Researcher: The target is a JAB domain-containing protein: MILQWGQGRLIMISTEILESISVYVSSKSDVCEAGGILVGGYRGPHIEIVSCTTPLPRDIRKRHLFDRRDPGHQSAALKAWLTSSKTETFVGEWHTHPEAYPSPSQRDLVTWHGIMNRTPATLVFLIVGWQAIWCATGHRGRLSNASTL

The starting binder is a nanobody: EVQLVESGGGVVQPGGSLRLSCAASGFTGILFPGYWYRQAAGIERELIASITSSGRANYVDSVKGRFTISRDNSENTMYLQMNSLRAEDTGLYYCTALIFYSTAPNIIEFRNYWGQGTLVTVSS

Here is the predicted structure of the unmutated complex.
Amino acid sequence: MILQWGQGRLIMISTEILESISVYVSSKSDVCEAGGILVGGYRGPHIEIVSCTTPLPRDIRKRHLFDRRDPGHQSAALKAWLTSSKTETFVGEWHTHPEAYPSPSQRDLVTWHGIMNRTPATLVFLIVGWQAIWCATGHRGRLSNASTL
Amino acid sequence: EVQLVESGGGVVQPGGSLRLSCAASGFTGILFPGYWYRQAAGIERELIASITSSGRANYVDSVKGRFTISRDNSENTMYLQMNSLRAEDTGLYYCTALIFYSTAPNIIEFRNYWGQGTLVTVSS
Repeated sequence: MILQWGQGRLIMISTEILESISVYVSSKSDVCEAGGILVGGYRGPHIEIVSCTTPLPRDIRKRHLFDRRDPGHQSAALKAWLTSSKTETFVGEWHTHPEAYPSPSQRDLVTWHGIMNRTPATLVFLIVGWQAIWCATGHRGRLSNASTL
Repeated sequence: EVQLVESGGGVVQPGGSLRLSCAASGFTGILFPGYWYRQAAGIERELIASITSSGRANYVDSVKGRFTISRDNSENTMYLQMNSLRAEDTGLYYCTALIFYSTAPNIIEFRNYWGQGTLVTVSS
């Protein structure tokens, strides 16, 4: 799948990744929020997402909260960077909301500002609901819209 | 409107072959991932094969080596080649797919779609 953000800037993500994250949400059960990181590379202004992590044992999962605490997420990004000859790295994060059409909460915005303060790179943010995925890019404290071409 | 339509079912003798097709229409996205299910009389539907966007196929043990799932992205069509058919393969065969599309900025919508089924009868 290819998304556009800004003028002529692309996000490339496989539907396999989209499917793997969409299984963590359901309208029919009171499931806890899930999440992980996005791993990929930059191709000039474009972003390719090649893998993701999923919930790990030390993460905090509640009905309306996912807090990524397990060191396995950072280890996965480091492993990808080392095995890719330093071309793949952390490029964003994903988490679920217990709703069909999600939008970011104030807590999400605060968390994302914290993440964006740690890197000058443009990041991808996904929120997964049971009928839709909300997607934006973030750079230096600002979010940009992303949509399919 | 999105539709999945199965075809290629019929009556065949044991040891015979059939090729099922699942044609998708009414959308502008990519048909990924794809699945085949079957349902024998009085039994729940079972997943028998799946294919990922990278073309990686998975099968249940009862059909491994006899059935092959494939796809043609240019035609939005998924296939199930069934060889060495047995009486226990008789049933109604369904395709399903997860379809991603966008109707608004920031929103990637997705739904599971099901076909109506095509009947396969293996009898001597």

With each chain numbered sequentially, how does it sit?

Modeller: Every structure and outcome here is a computational prediction, not a measurement. The binder's CDR3 lies along a target strand, pairing backbones: Asn106 with target Cys135 and Ala146, Ile108 with target Ile133, and Phe110 with target Gln131. Binder Phe100, Leu98 and Pro33 rest against a target helix, whose Glu16 hydrogen-bonds to Thr52 and Ser54 of CDR2.

Researcher: What does the CDR3 mutation I108L do?

Modeller: It ranks worse than the start. Binder Ile108 nestles against target Met1 and Leu3, whereas leucine yields no reliable pose. Isoleucine branches next to the backbone and favors extended strands, which may support the pairing here.

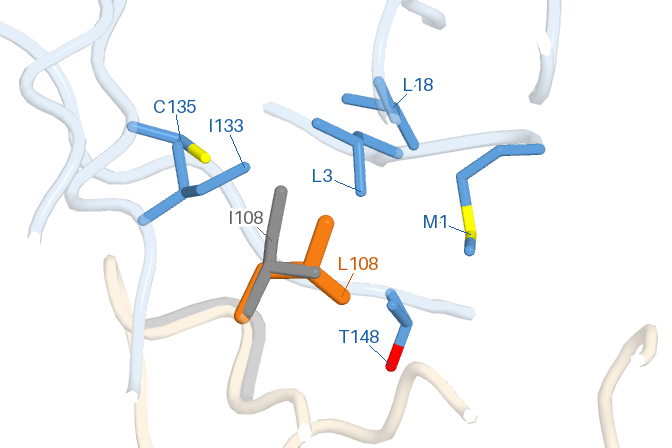
I108L, with the old side chain gray, the new one orange, and target residues including Met1, Leu3 and Ile133 blue. These views use one predicted model apiece and draw its polar contacts as dashes; the text goes by what most predictions agree on, which may be fewer bonds.

Researcher: And Y101Q, in the same loop?

Modeller: The modelled interaction gets stronger, and this becomes the best design so far. The binder's tyrosine has no consistent partner, and glutamine only grazes target Thr148. Its neighbors shift, however: Phe100 reaches target Ile133, and Ser102 gains contact with target Ser147 and a backbone hydrogen bond to Thr148, while Ile108 loses target Met1. The benefit may therefore be indirect.

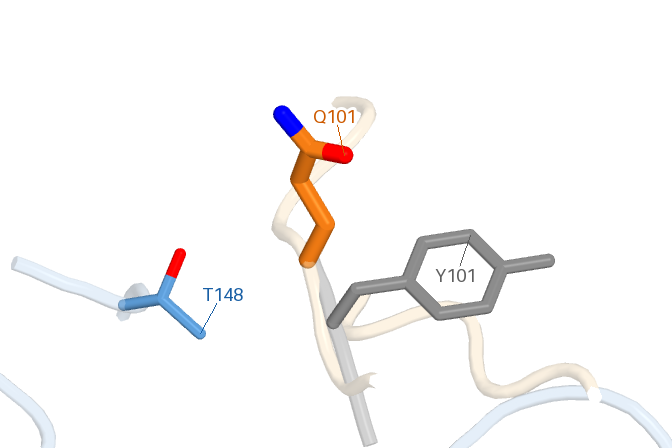
Y101Q beside target Thr148.

Researcher: With that kept, how does N106G fare?

Modeller: It ranks far worse. Binder Asn106 lies against target Trp134 and Asn145, and its side chain hydrogen-bonds to the Cys135 backbone. Glycine removes that side chain and adds flexibility, plausibly explaining why the binder's placement becomes uncertain.

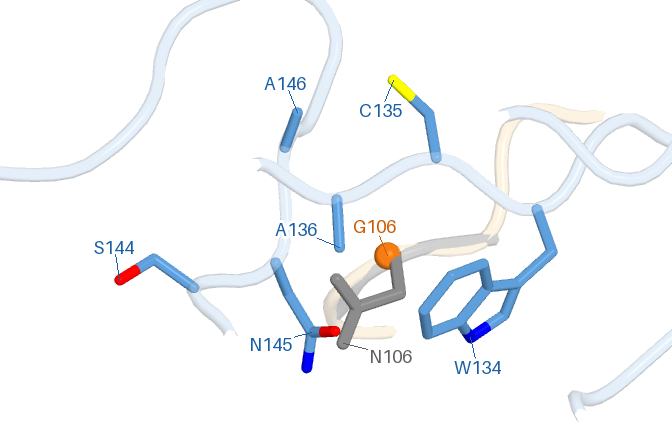
N106G near target Trp134, Cys135 and Asn145.

Researcher: What about N106D?

Modeller: This also ranks far worse, with no dependable pose. Aspartate has nearly the same shape, but trades asparagine's hydrogen-bond donor for a negative charge. Together, the two candidates suggest that the amide itself matters.

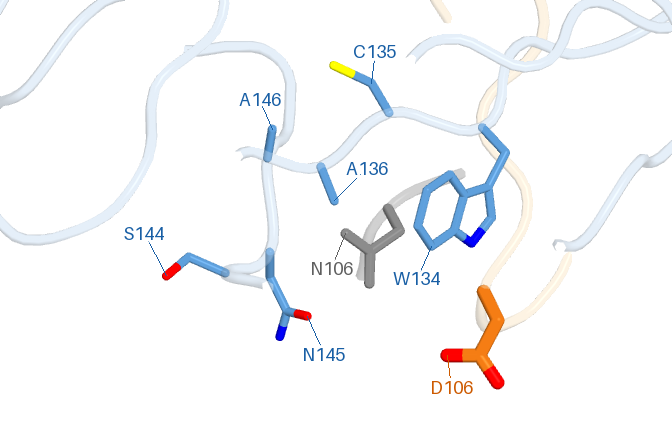
N106D laid onto the earlier design's pose, near target Trp134, Cys135 and Ala146.

Researcher: How about P105K+F110W, both in CDR3?

Modeller: The modelled interaction gets much weaker. Beforehand, binder Pro105 touches target Asn145, and Phe110 fits along target Trp130 through Ile133; afterwards, no convincing pose emerges. Lost proline rigidity or an oversized ring could be responsible, but the pair cannot separate them.

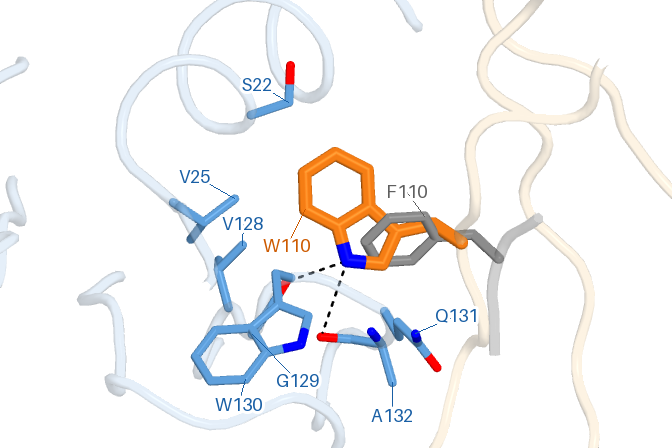
F110W among target Trp130, Gln131 and Ala132.

Researcher: What happens with I30V+S102P, in CDR1 and CDR3?

Modeller: It ranks better, and both mutations carry forward. Binder Val30 meets target Thr15, where isoleucine has no lasting contact. Pro102 exchanges serine's hydrogen bonds with target Thr148 for packing against Met1, Leu3 and Thr148, a largely nonpolar patch that may suit its ring. Among other shifts, binder Ser53 switches its hydrogen bonding from target Thr15 to Glu19. Neither mutation can be credited alone.

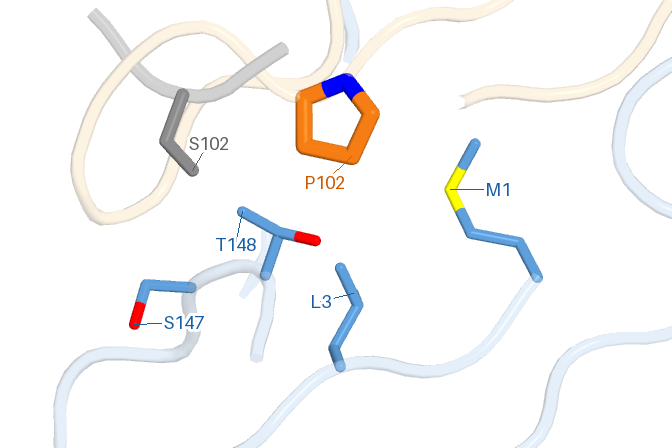
S102P beside target Met1, Leu3, Ser147 and Thr148.

Researcher: From there, what does G29S+F100L do?

Modeller: The modelled interaction weakens. Position 29 in CDR1 has no stable contact either way. Binder Phe100 spans target Leu18, Glu19, Ser22 and Ile133, while leucine reaches just Met1 and Leu18, and binder Pro102 loses target Met1 and Leu3. Leucine probably bridges helix and strand less well, though the serine could contribute.

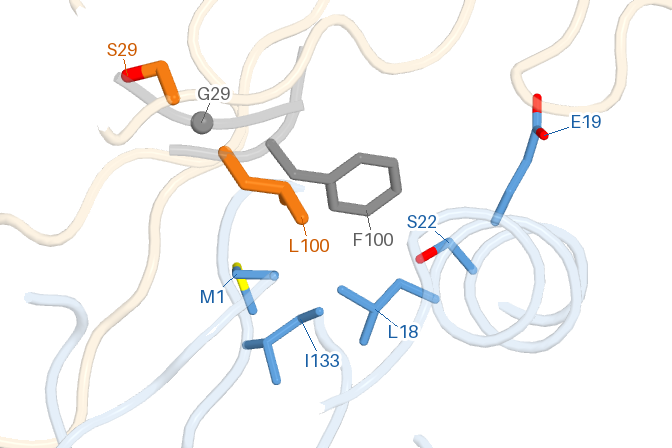
G29S+F100L, with target Met1, Leu18, Ser22 and Ile133.

Researcher: And F32Y+P33A in CDR1?

Modeller: That candidate ranks far worse. Binder Phe32 brushes target Thr15 and Glu19, and Pro33 leans on Glu19; the mutant cannot be placed with confidence. The added hydroxyl, a looser loop without proline, or both might be the cause.

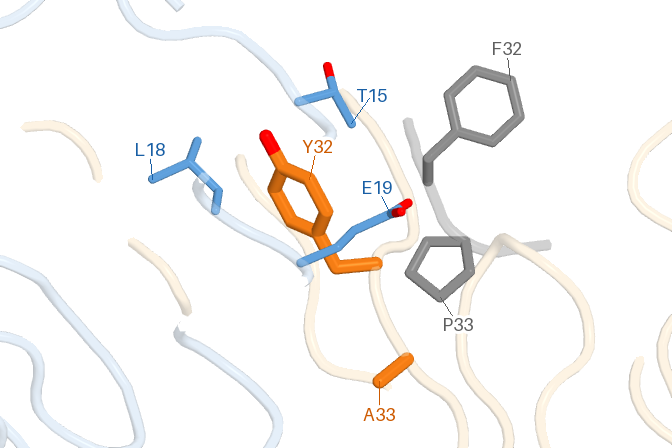
F32Y+P33A near target Thr15, Leu18 and Glu19.

Researcher: Back in CDR3, what about Q101V?

Modeller: The modelled interaction becomes far weaker. Binder Gln101 only skims target Met1, so contacts do not explain why valine leaves the pose unresolved. Its branching might disturb the loop's shape.

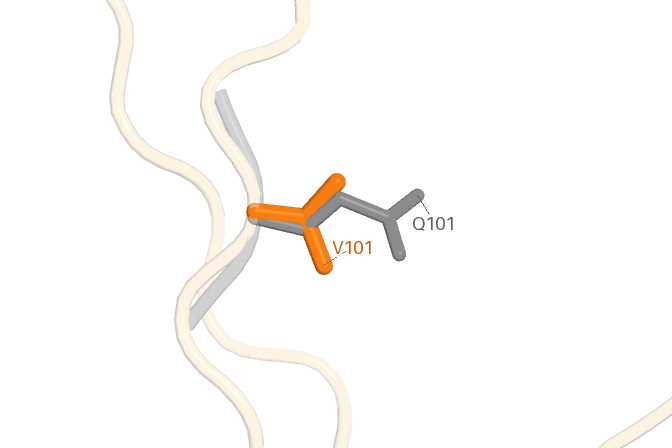
Q101V, with no target residue close enough to draw.

Researcher: How does F32L+L98H compare?

Modeller: It ranks worse. Binder Leu32 sits against target Thr15, Leu18 and Glu19, making more contact than phenylalanine, while the more polar His98 in CDR3 loses leucine's light touch on target Ser22. Either could be at fault, and extra contact evidently does not guarantee a better ranking.

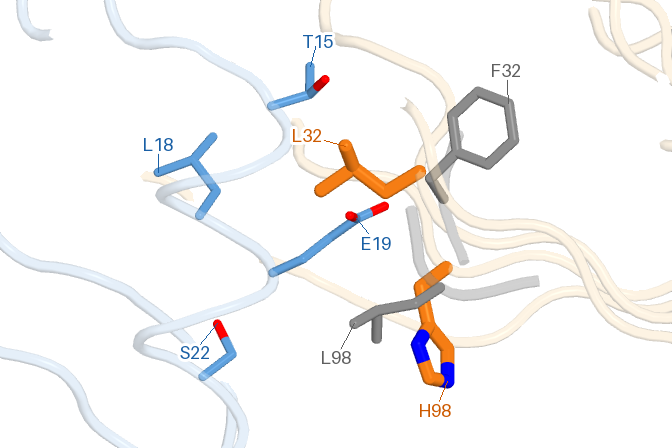
F32L+L98H beside target Thr15, Leu18, Glu19 and Ser22.

Researcher: What comes of I107M in CDR3?

Modeller: The ranking is essentially unchanged, so isoleucine stays. The longer methionine keeps contact with target Tyr101 and adds Ala132, but binder Glu109 loses its hydrogen bond to that tyrosine. Gain and loss may cancel.

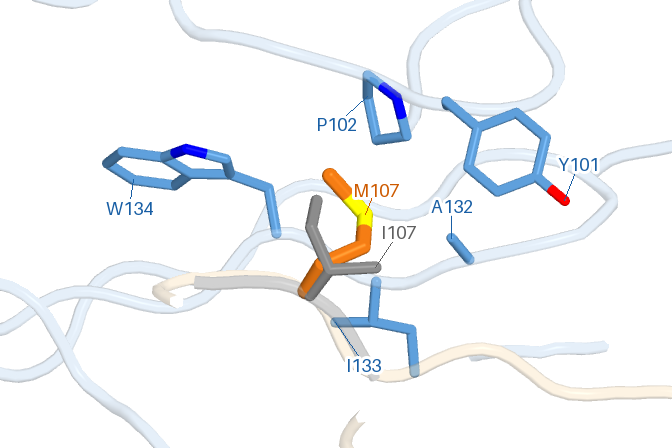
I107M near target Tyr101, Ala132 and Trp134.

Researcher: And F100Y?

Modeller: It weakens the modelled interaction. Binder Tyr100 retains target Leu18 and Ile133 and adds hydrogen bonds to Ser22 and the Leu18 backbone, but loses phenylalanine's packing against Glu19 and Ser22. Those bonds may not repay the cost of stripping water from the hydroxyl.

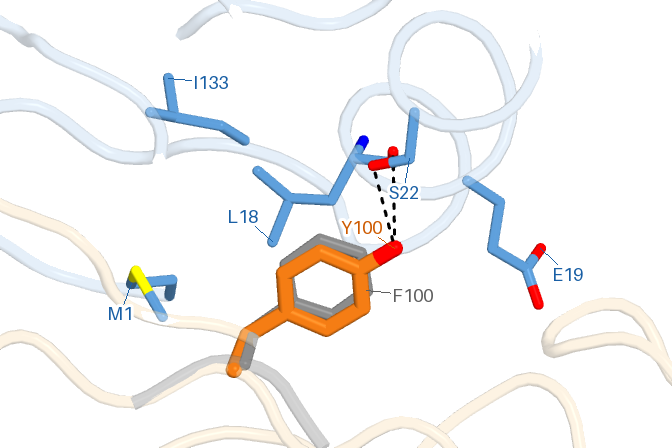
F100Y among target Leu18, Glu19, Ser22 and Ile133.

Researcher: What does P102L do?

Modeller: It ranks far worse. Binder Pro102 fits against target Met1, Leu3 and Thr148, while leucine gives no trustworthy pose. Since proline also features in a better candidate than serine does, its compact, rigid ring may matter more than hydrophobicity alone.

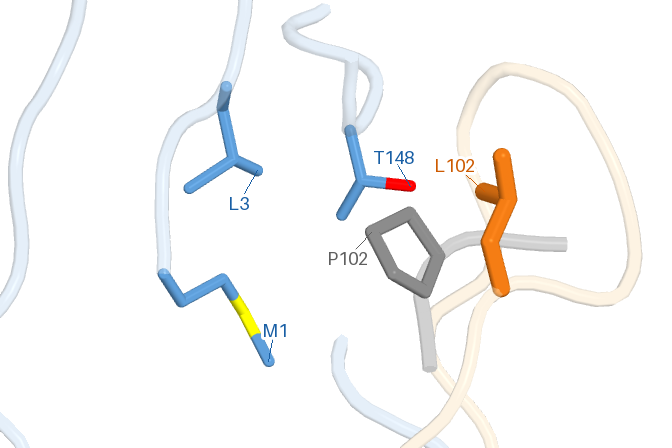
P102L beside target Met1, Leu3 and Thr148.

Researcher: And P102Y+F110L?

Modeller: Again the modelled interaction is much weaker, and the pose is uncertain. Bulky tyrosine replaces that proline, while leucine replaces a binder ring lying against target Ser22 and the stretch from Val128 to Ile133. Crowding at one site or underfilling at the other could explain it.

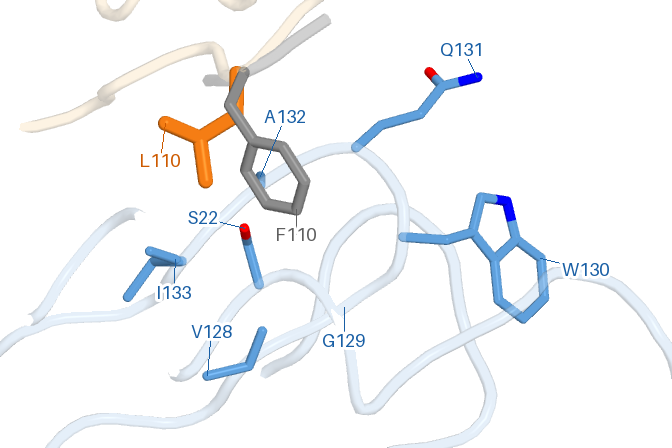
F110L laid onto the earlier design's pose, near target Ser22, Trp130 and Ile133.

Researcher: How does F32G fare in CDR1?

Modeller: It ranks far better and becomes the best design so far. Binder Phe32 only grazes target Thr15 and Glu19, and glycine just brushes Thr15, so contacts do not account for the gain. Removing a bulky, little-used ring or freeing the backbone may let the loop settle.

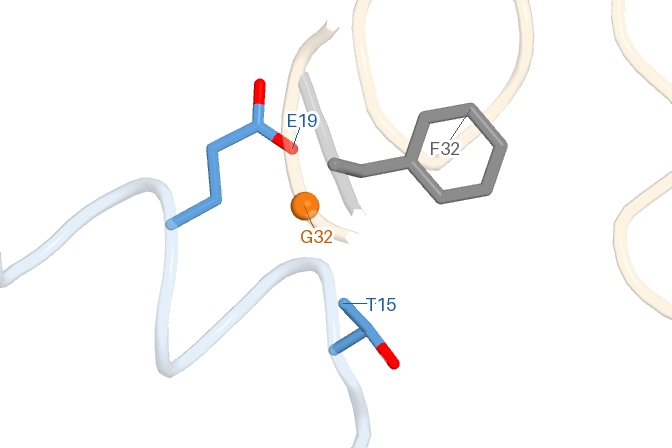
F32G near target Thr15 and Glu19.

Researcher: With that glycine kept, what about E109M in CDR3?

Modeller: It ranks about the same, so glutamate stays. Binder Glu109 rests on target Tyr101 and hydrogen-bonds to it, whereas methionine makes only glancing contact with Tyr101, Gln131 and Ala132. That hydrogen bond appears dispensable.

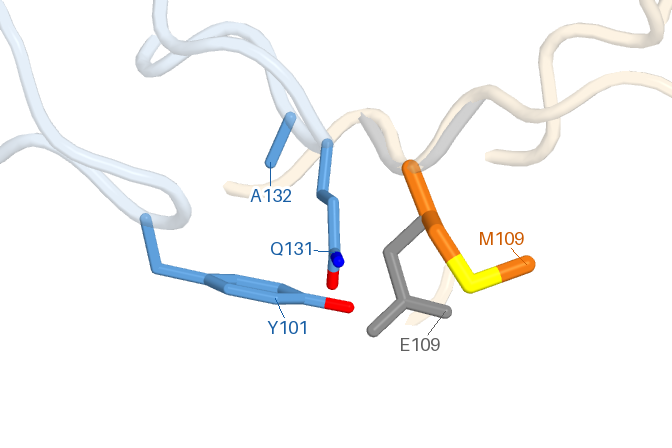
E109M beside target Tyr101, Gln131 and Ala132.

Researcher: Which candidate ranks best overall?

Modeller: The one carrying I30V+F32G+Y101Q+S102P, which ranks far better than the start and has a confidently predicted interface. Its sequence is: EVQLVESGGGVVQPGGSLRLSCAASGFTGVLGPGYWYRQAAGIERELIASITSSGRANYVDSVKGRFTISRDNSENTMYLQMNSLRAEDTGLYYCTALIFQPTAPNIIEFRNYWGQGTLVTVSS

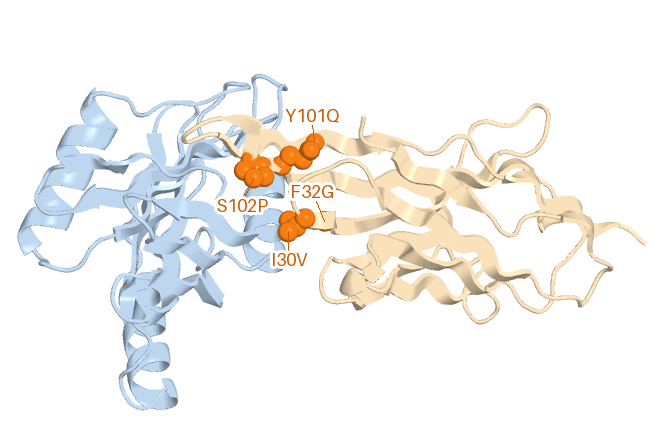
The final complex, with the target pale blue, the binder pale orange, and side chains that differ from the start as orange spheres.

Researcher: So what does this target want from a binder?

Modeller: The predictions favor a CDR3 that pairs with the target's backbone through positions 106, 108 and 110, with asparagine's amide at 106 and strand-friendly isoleucine at 108. They favor an unsubstituted phenyl ring at 100, bridging helix and strand, and compact proline at 102, against target Met1 and Leu3. Binder Phe110 and Pro33 also look important, though they change only alongside other mutations. CDR2 serines supply hydrogen bonds to target Glu16 and Glu19.

Binder positions with little contact count too: glycine is preferred at 32 and glutamine at 101. Positions 107 and 109 each tolerate methionine without gain. The predictions argue against removing or charging the amide at 106, and against leucine at 102 or 108, valine at 101, and a hydroxyl on the ring at 100, even though it adds hydrogen bonds.